# Fitting a nanobody to a DUF4440 protein

A glutamine on one helix of the target, a bacterial DUF4440 domain-containing protein, meets every binding loop (CDR) of the starting nanobody. All structures here are modelled, and each verdict on binding is a prediction drawn from the modelled interface, not a measurement.

Target sequence: MSLKDISAVNRQFEQAVRDADMDLLASLYTSDAIALPPDGPVVRGRSGIKQMWTAITQQAGLTDVRLHTLDYEQSSRTGCEVGEATLTLSGGTAVVKYVVAWKRSKGVWRLHRDIWNTKGA

Starting nanobody: QVQLVESGGGLVQAGGSLRLSCAASRRSLYNYAVAWFRQAPGKEREFVAKIVNPISYTTYGDSVKGRFTISRDNAEYLVYLQMDSLKPEDTAVYYCAASKGLITDGGDTPDAYWGQGTQVTVSS

This is the structural model for those sequences.
Amino acid sequence: MSLKDISAVNRQFEQAVRDADMDLLASLYTSDAIALPPDGPVVRGRSGIKQMWTAITQQAGLTDVRLHTLDYEQSSRTGCEVGEATLTLSGGTAVVKYVVAWKRSKGVWRLHRDIWNTKGA
Amino acid sequence: QVQLVESGGGLVQAGGSLRLSCAASRRSLYNYAVAWFRQAPGKEREFVAKIVNPISYTTYGDSVKGRFTISRDNAEYLVYLQMDSLKPEDTAVYYCAASKGLITDGGDTPDAYWGQGTQVTVSS
């Protein structure tokens, strides 16, 4: 009922990245999801989010992601996750910190709003 | 078609600084990996720096690490190369390249767009 609900989806996210399955990755988001990458335009919907993750994979050689939840609160239909992601890229690793607003619909939890920036020094 | 234009090159004394800019003629470079390469006469093209958006991932060639910084403006129309503590061996034509795919350190990226280059000359 708590962290377990989104943890399963986060493991699917990690697996989708390892498999380079950008269709599966995008399906983990709601159909009207919004992503807010740093220093860039607002990314809307599954198709925009798929294009964004495809570009990251192609341009940076993304092969793995590890998601680590730092904080989580949820109700029956919504959740708020604060976390860190470690990305494995062709040139090394990058770490971002993120907030994800989660939404449950028809028993399925999906990423609804997704914002991140670099962890910094 | 994406056409890239470098600017900001010139003559500078050793120990000085320059900032190079790379712009696309008709679009933002946000959705592109952008890299700087340089080539001195009689030498092979050398990787200088790369930035990948949206995660702001940057890498540097060993010879410039700690002295050069690649960045972009907030509007994502320009990519900069800040070159500090310049040495005579930094003298070269500097090229920017952009691709929606991976740009390798050797620059063998057939679908990349390349600028025509800007000369940087560092005098002793």
């Amino acid at each position: 009922m708590s962290l377990k609900d989104i943890s399963a989806v986060n493991r699917q996210f990690e697996q989708a990245v390892r498999d380079a399955d950008m269709d599966l990755l995008a399906s983990l988001y709601t159909s009207d999801a919004i992503a807010l990458p740093p220093d860039g335009p607002v990314v809307r919907g599954r198709s925009g989010i798929k294009q964004m993750w495809t570009a990251i994979t192609q341009q940076a050689g993304l092969t793995d992601v590890r998601l680590h939840t730092l904080d989580y609160e949820q109700s029956s239909r919504t959740g708020c996750e604060v976390g860190e992601a470690t990305l494995t890229l062709s040139g090394g690793t990058a770490v971002v910190k993120y907030v994800v607003a989660w939404k449950r619909s028809k028993g399925v939890w999906r990423l609804h709003r997704d914002i991140w920036n670099t962890k910094g020094a | 078609q994406v056409q890239l234009v470098e600017s900001g090159g010139g003559l500078v004394q050793a120990g000085g600084s320059l900032r190079l800019s790379c712009a696309a003629s008709r679009r933002s470079l946000y959705n592109y990996a952008v890299a700087w390469f340089r080539q001195a006469p009689g030498k092979e093209r050398e990787f200088v720096a790369k930035i990948v958006n949206p995660i702001s991932y940057t890498t540097y060639g060993d010879s410039v690490k700690g002295r050069f910084t690649i960045s972009r403006d907030n509007a994502e129309y320009l990519v900069y190369l800040q070159m500090d503590s310049l040495k005579p061996e930094d003298t070269a034509v500097y090229y920017c390249a952009a691709s929606k795919g991976l740009i390798t350190d050797g620059g063998d990226t057939p679908d990349a767009y390349w600028g025509q280059g800007t000369q940087v000359t560092v005098s002793s």

Numbering runs sequentially along each chain, without an antibody scheme. The glutamine is target Q59, which hydrogen bonds to the backbone of binder N31, A33 and K100. Binder Y30 rests on the target's P37–P41 loop, while CDR2 spans the helix and nearby strands.

Each step mutates the baseline, the best design so far, and only improvements are carried forward.

## G101P

What happens when proline replaces this CDR3 glycine? G101P is predicted to diminish binding. G101 only grazes target Q58 and Q59, and the variant cannot be placed reliably. The loop may need glycine's flexibility, though no contact shows this.

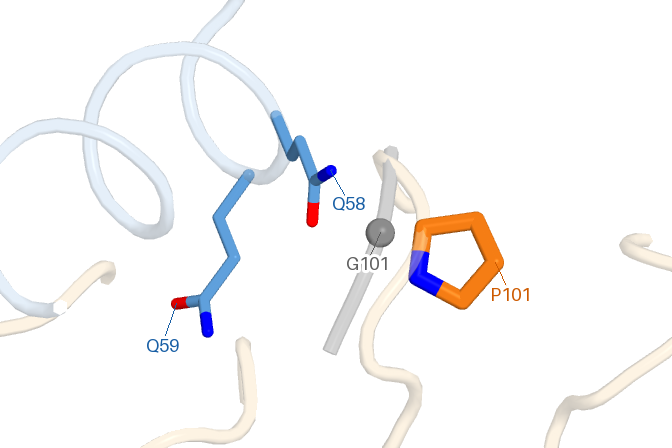
G101P beside target Q58 and Q59, with the old side chain gray, the new one orange and target residues blue. Only one of the repeated predictions is pictured each time, with dashes for its possible hydrogen bonds; a bond that most other predictions lack is treated as absent in the text.

## P54F

How does phenylalanine fare at this CDR2 position? A large boost in binding is predicted, and P54F enters the baseline. Proline touches target P37 and I56; phenylalanine also reaches M52 and A55, and its backbone hydrogen bonds to W116. The ring probably fills a hydrophobic hollow. Binder Y30 also gains packing against target P37 and P38, plus a hydrogen bond to the P38 backbone.

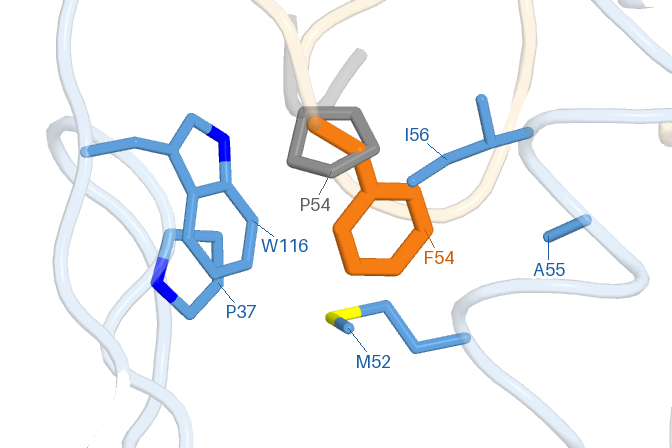
P54F among target P37, M52, A55, I56 and W116.

## A33G and K100M

What follows from pairing A33G in CDR1 with K100M in CDR3? Together they diminish predicted binding. G33 keeps the backbone bond to target Q59 but loses alanine's packing against it. Methionine, like lysine, merely brushes target Q58 and Q59, and binder Y30 stops packing against P37 and P38. The missing methyl may matter, but neither mutation is tested alone.

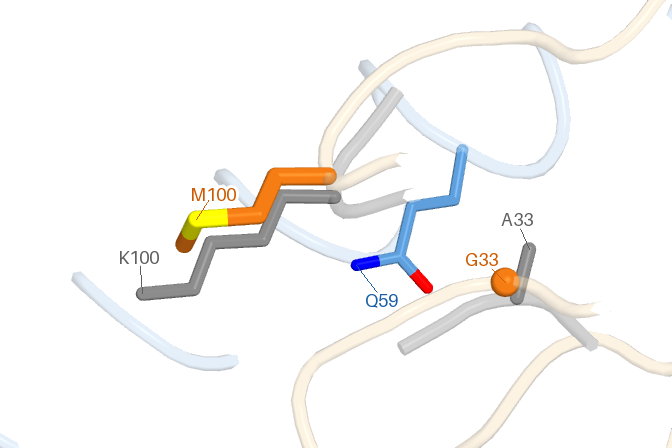
A33G and K100M around target Q59.

## Y30F

What if this CDR1 tyrosine loses its hydroxyl? Y30F is expected to diminish binding. The ring still lies on target D39, G40 and P41, but loses contact with P37 and P38, including the hydrogen bond. The hydroxyl likely anchors it along the loop.

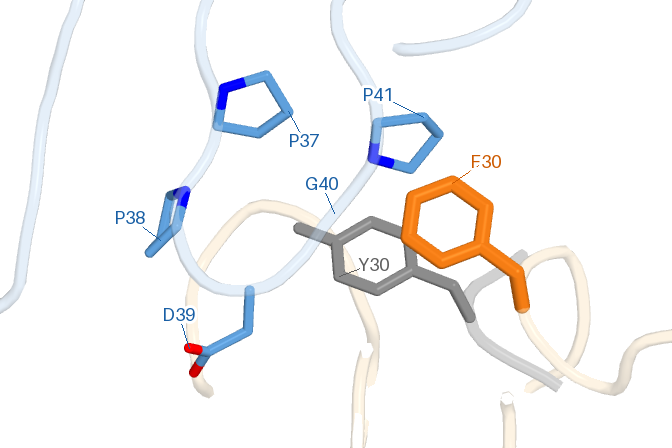
Y30F against target P37 through P41.

## Y30H

And with histidine there? Predicted binding falls sharply with Y30H. Where tyrosine covers target P37 through P41, histidine touches only P41. Although it can form hydrogen bonds, it seems too short to reach the P38 backbone.

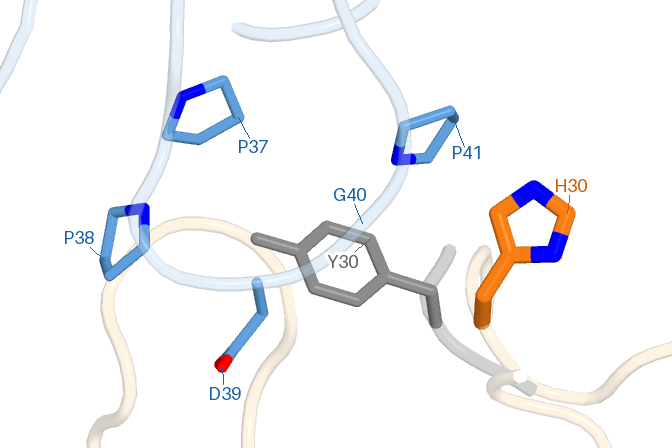
Y30H beside target P37 through P41.

## F54I and K100L

How do F54I in CDR2 and K100L in CDR3 perform together? The pair is predicted to diminish binding. Of phenylalanine's target partners, isoleucine retains only I56, and binder Y30 loses its packing on P37 and P38. L100 gains a backbone bond to target Q59. Losing the ring plausibly outweighs that gain, though the effects are not separated.

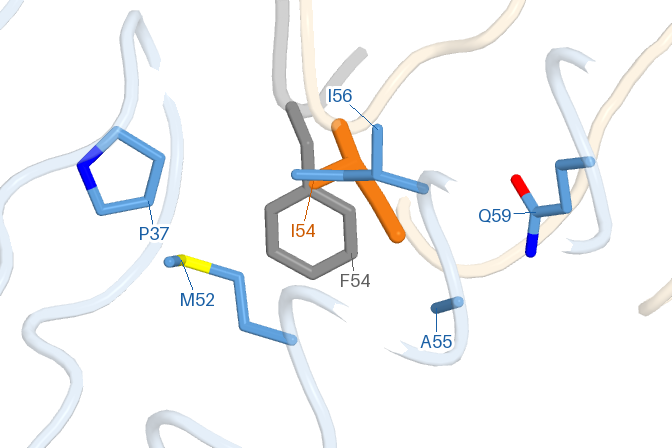
F54I with target P37, M52, A55, I56 and Q59.

## V52L

What does an extra carbon do at this CDR2 position? V52L greatly diminishes predicted binding. Both side chains sit against target Q59 and A60, so the local contacts do not explain it. Binder Y30 loses packing on P37 and P38, suggesting that leucine shifts the nanobody.

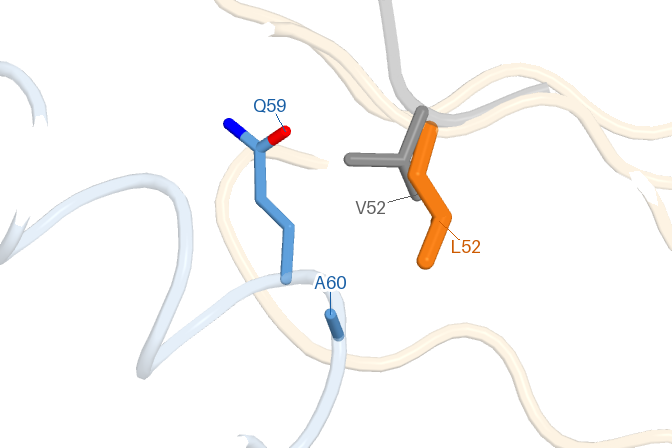
V52L next to target Q59 and A60.

## Y30F and F54A

What comes of combining Y30F with F54A? Binding is expected to diminish steeply. F30 loses target P38 and D39, along with the hydrogen bond. A54 keeps target I56 and the backbone bond to W116, but gives up P37, M52 and A55. Y30F alone costs less, which suggests that removing the ring at 54 adds to the loss.

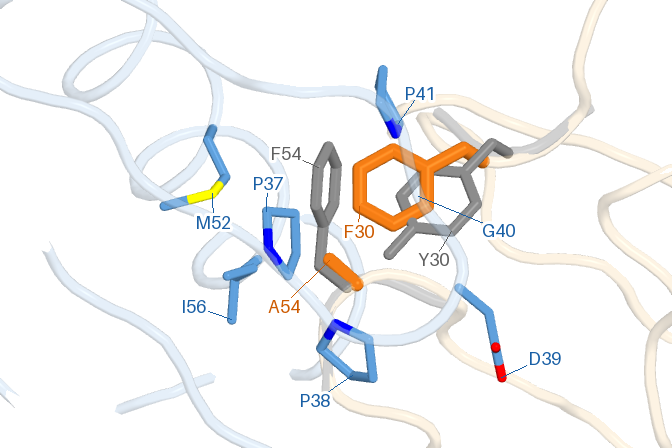
Y30F and F54A with target P37 through P41, M52 and I56.

## I55Q

How does glutamine compare with this CDR2 isoleucine? I55Q is predicted to diminish binding severely. Isoleucine nestles against target I56 and L89, whereas the variant has no dependable placement. A polar amide probably suits these oily neighbours poorly.

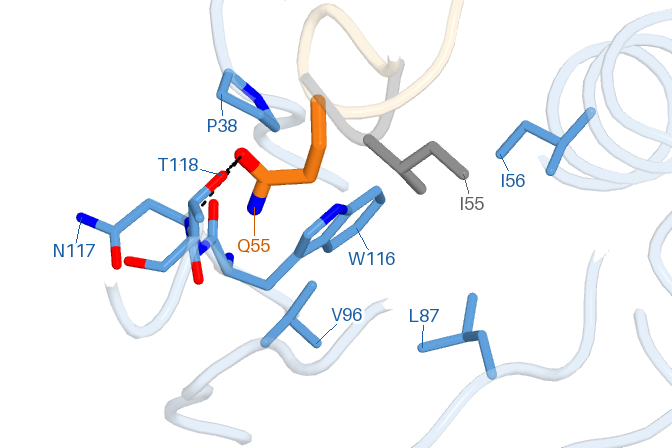
I55Q with target P38, I56, L87, V96, W116, N117 and T118.

## Y57V

What if valine replaces this CDR2 tyrosine? Y57V brings a large drop in predicted binding. Tyrosine lies across target L89 and A94 and hydrogen bonds to the G91 backbone; valine keeps only L89. Binder I55 picks up target L87, apparently too little to make up for tyrosine's reach and hydroxyl.

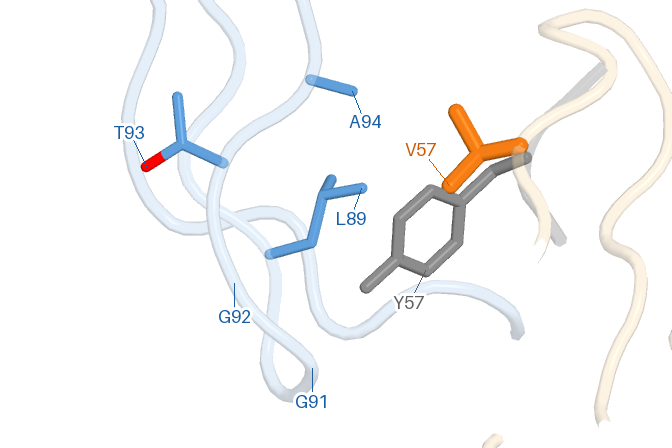
Y57V near target L89 and G91 through A94.

## V52T and L102I

Where do V52T in CDR2 and L102I in CDR3 lead? They are predicted to diminish binding greatly. In the baseline, V52 meets target Q59 and A60, and L102 bonds backbone to backbone with Q58. The variant's position is uncertain, so contacts cannot say whether threonine's polarity or isoleucine's branching is responsible.

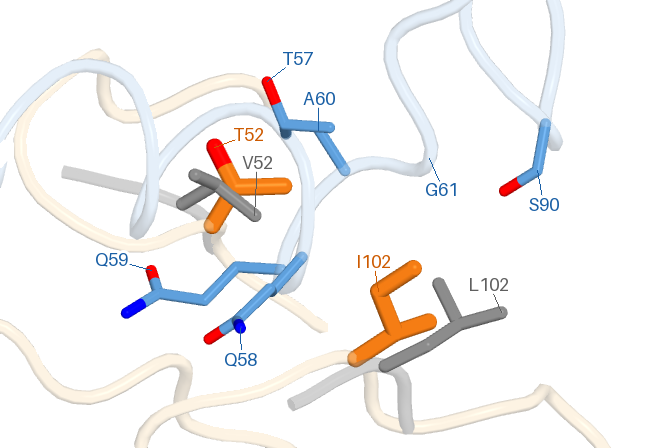
V52T and L102I laid onto the earlier design's pose, with target T57 through G61 and S90.

## L102R

What does arginine do at this CDR3 position? L102R is predicted to boost binding and joins P54F in the baseline. Arginine only skims target Q58, losing leucine's backbone bond. Elsewhere, binder K50 bonds to the backbone of target Q59, the K100 backbone bonds to that same glutamine, and I55 reaches target L87. The benefit therefore looks indirect.

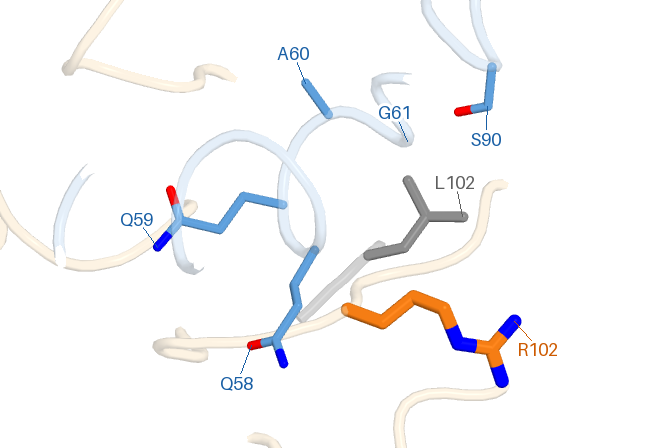
L102R beside target Q58 through G61 and S90.

## Y30D and K50L

How does the design respond to Y30D in CDR1 with K50L in CDR2? Predicted binding diminishes markedly. Aspartate scarcely reaches target P41, and leucine cannot make lysine's bond to Q59. Binder R72 loses its bond to target P38, although N53 gains a backbone bond to Q59. Either mutation could contribute, and target D39 may repel the new aspartate.

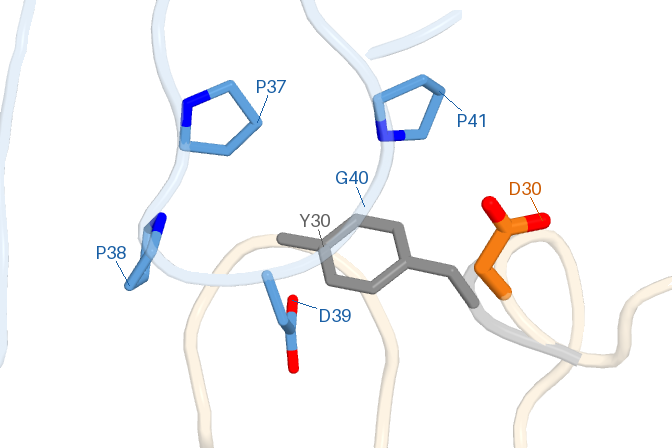
Y30D with target P37 through P41.

## V52L with R102 present

Does V52L behave differently on this baseline? Again, it is predicted to diminish binding strongly. Leucine keeps target A60 but loses Q59, and the bonds from binder K50 to target Q59 and binder Y57 to target G92 disappear. Both attempts suggest there is little room to spare here.

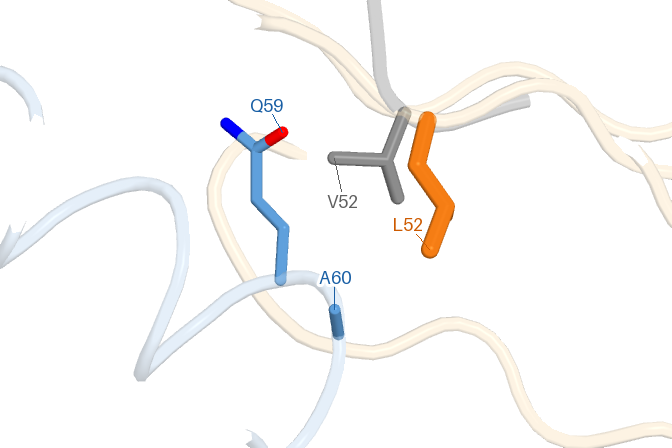
V52L against target Q59 and A60.

## T59Q and T109E

What results from T59Q in CDR2 with T109E in CDR3? The pair boosts predicted binding, and both are kept. The binder's new glutamine settles against target G91, which threonine hardly reaches, and binder R102 now packs against target Q58. Position 109 has no lasting target contact before or after. Glutamine's length is a plausible cause, but neither mutation can be credited alone.

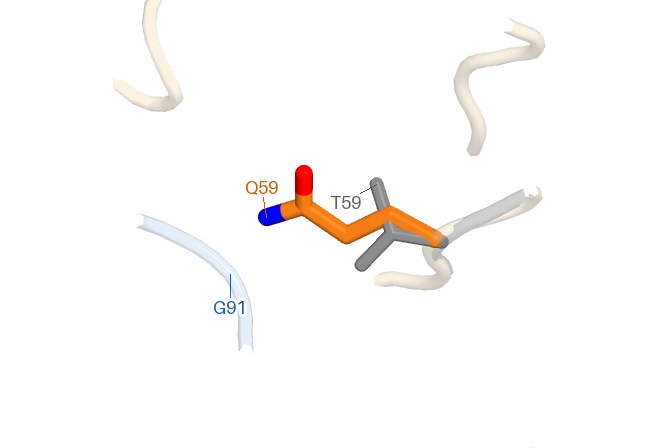
T59Q in the binder beside target G91.

## The resulting nanobody

The best design carries P54F, T59Q, L102R and T109E. It is predicted to bind far better than the start, with a confidently modelled interface.

Final sequence: QVQLVESGGGLVQAGGSLRLSCAASRRSLYNYAVAWFRQAPGKEREFVAKIVNFISYTQYGDSVKGRFTISRDNAEYLVYLQMDSLKPEDTAVYYCAASKGRITDGGDEPDAYWGQGTQVTVSS

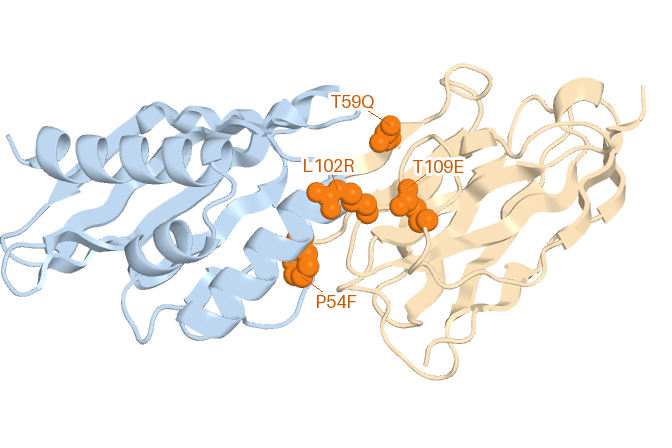
The whole final complex, with the target pale blue, the binder pale orange and side chains that differ from the start as orange spheres.

## What this target wants

The predictions favor aromatic residues across the site. Tyrosine at binder position 30 covers the target's P37–P41 loop, phenylalanine at 54 sits between P37 and the helix, and tyrosine at 57 lies over L89 and A94. Both tyrosines also hydrogen bond to the target backbone. Alongside them, the models prefer compact valine at 52 and hydrophobic isoleucine at 55.

Around target Q59, they favor a hydrogen bond network from binder K50 and the backbone at 31, 33 and 100. Arginine at 102 appears to support it, and glutamine at 59 with glutamate at 109 is favored as a pair.

The predictions argue against shrinking the aromatic residues, removing the hydroxyl at 30, enlarging 52, making 55 polar or putting proline at 101.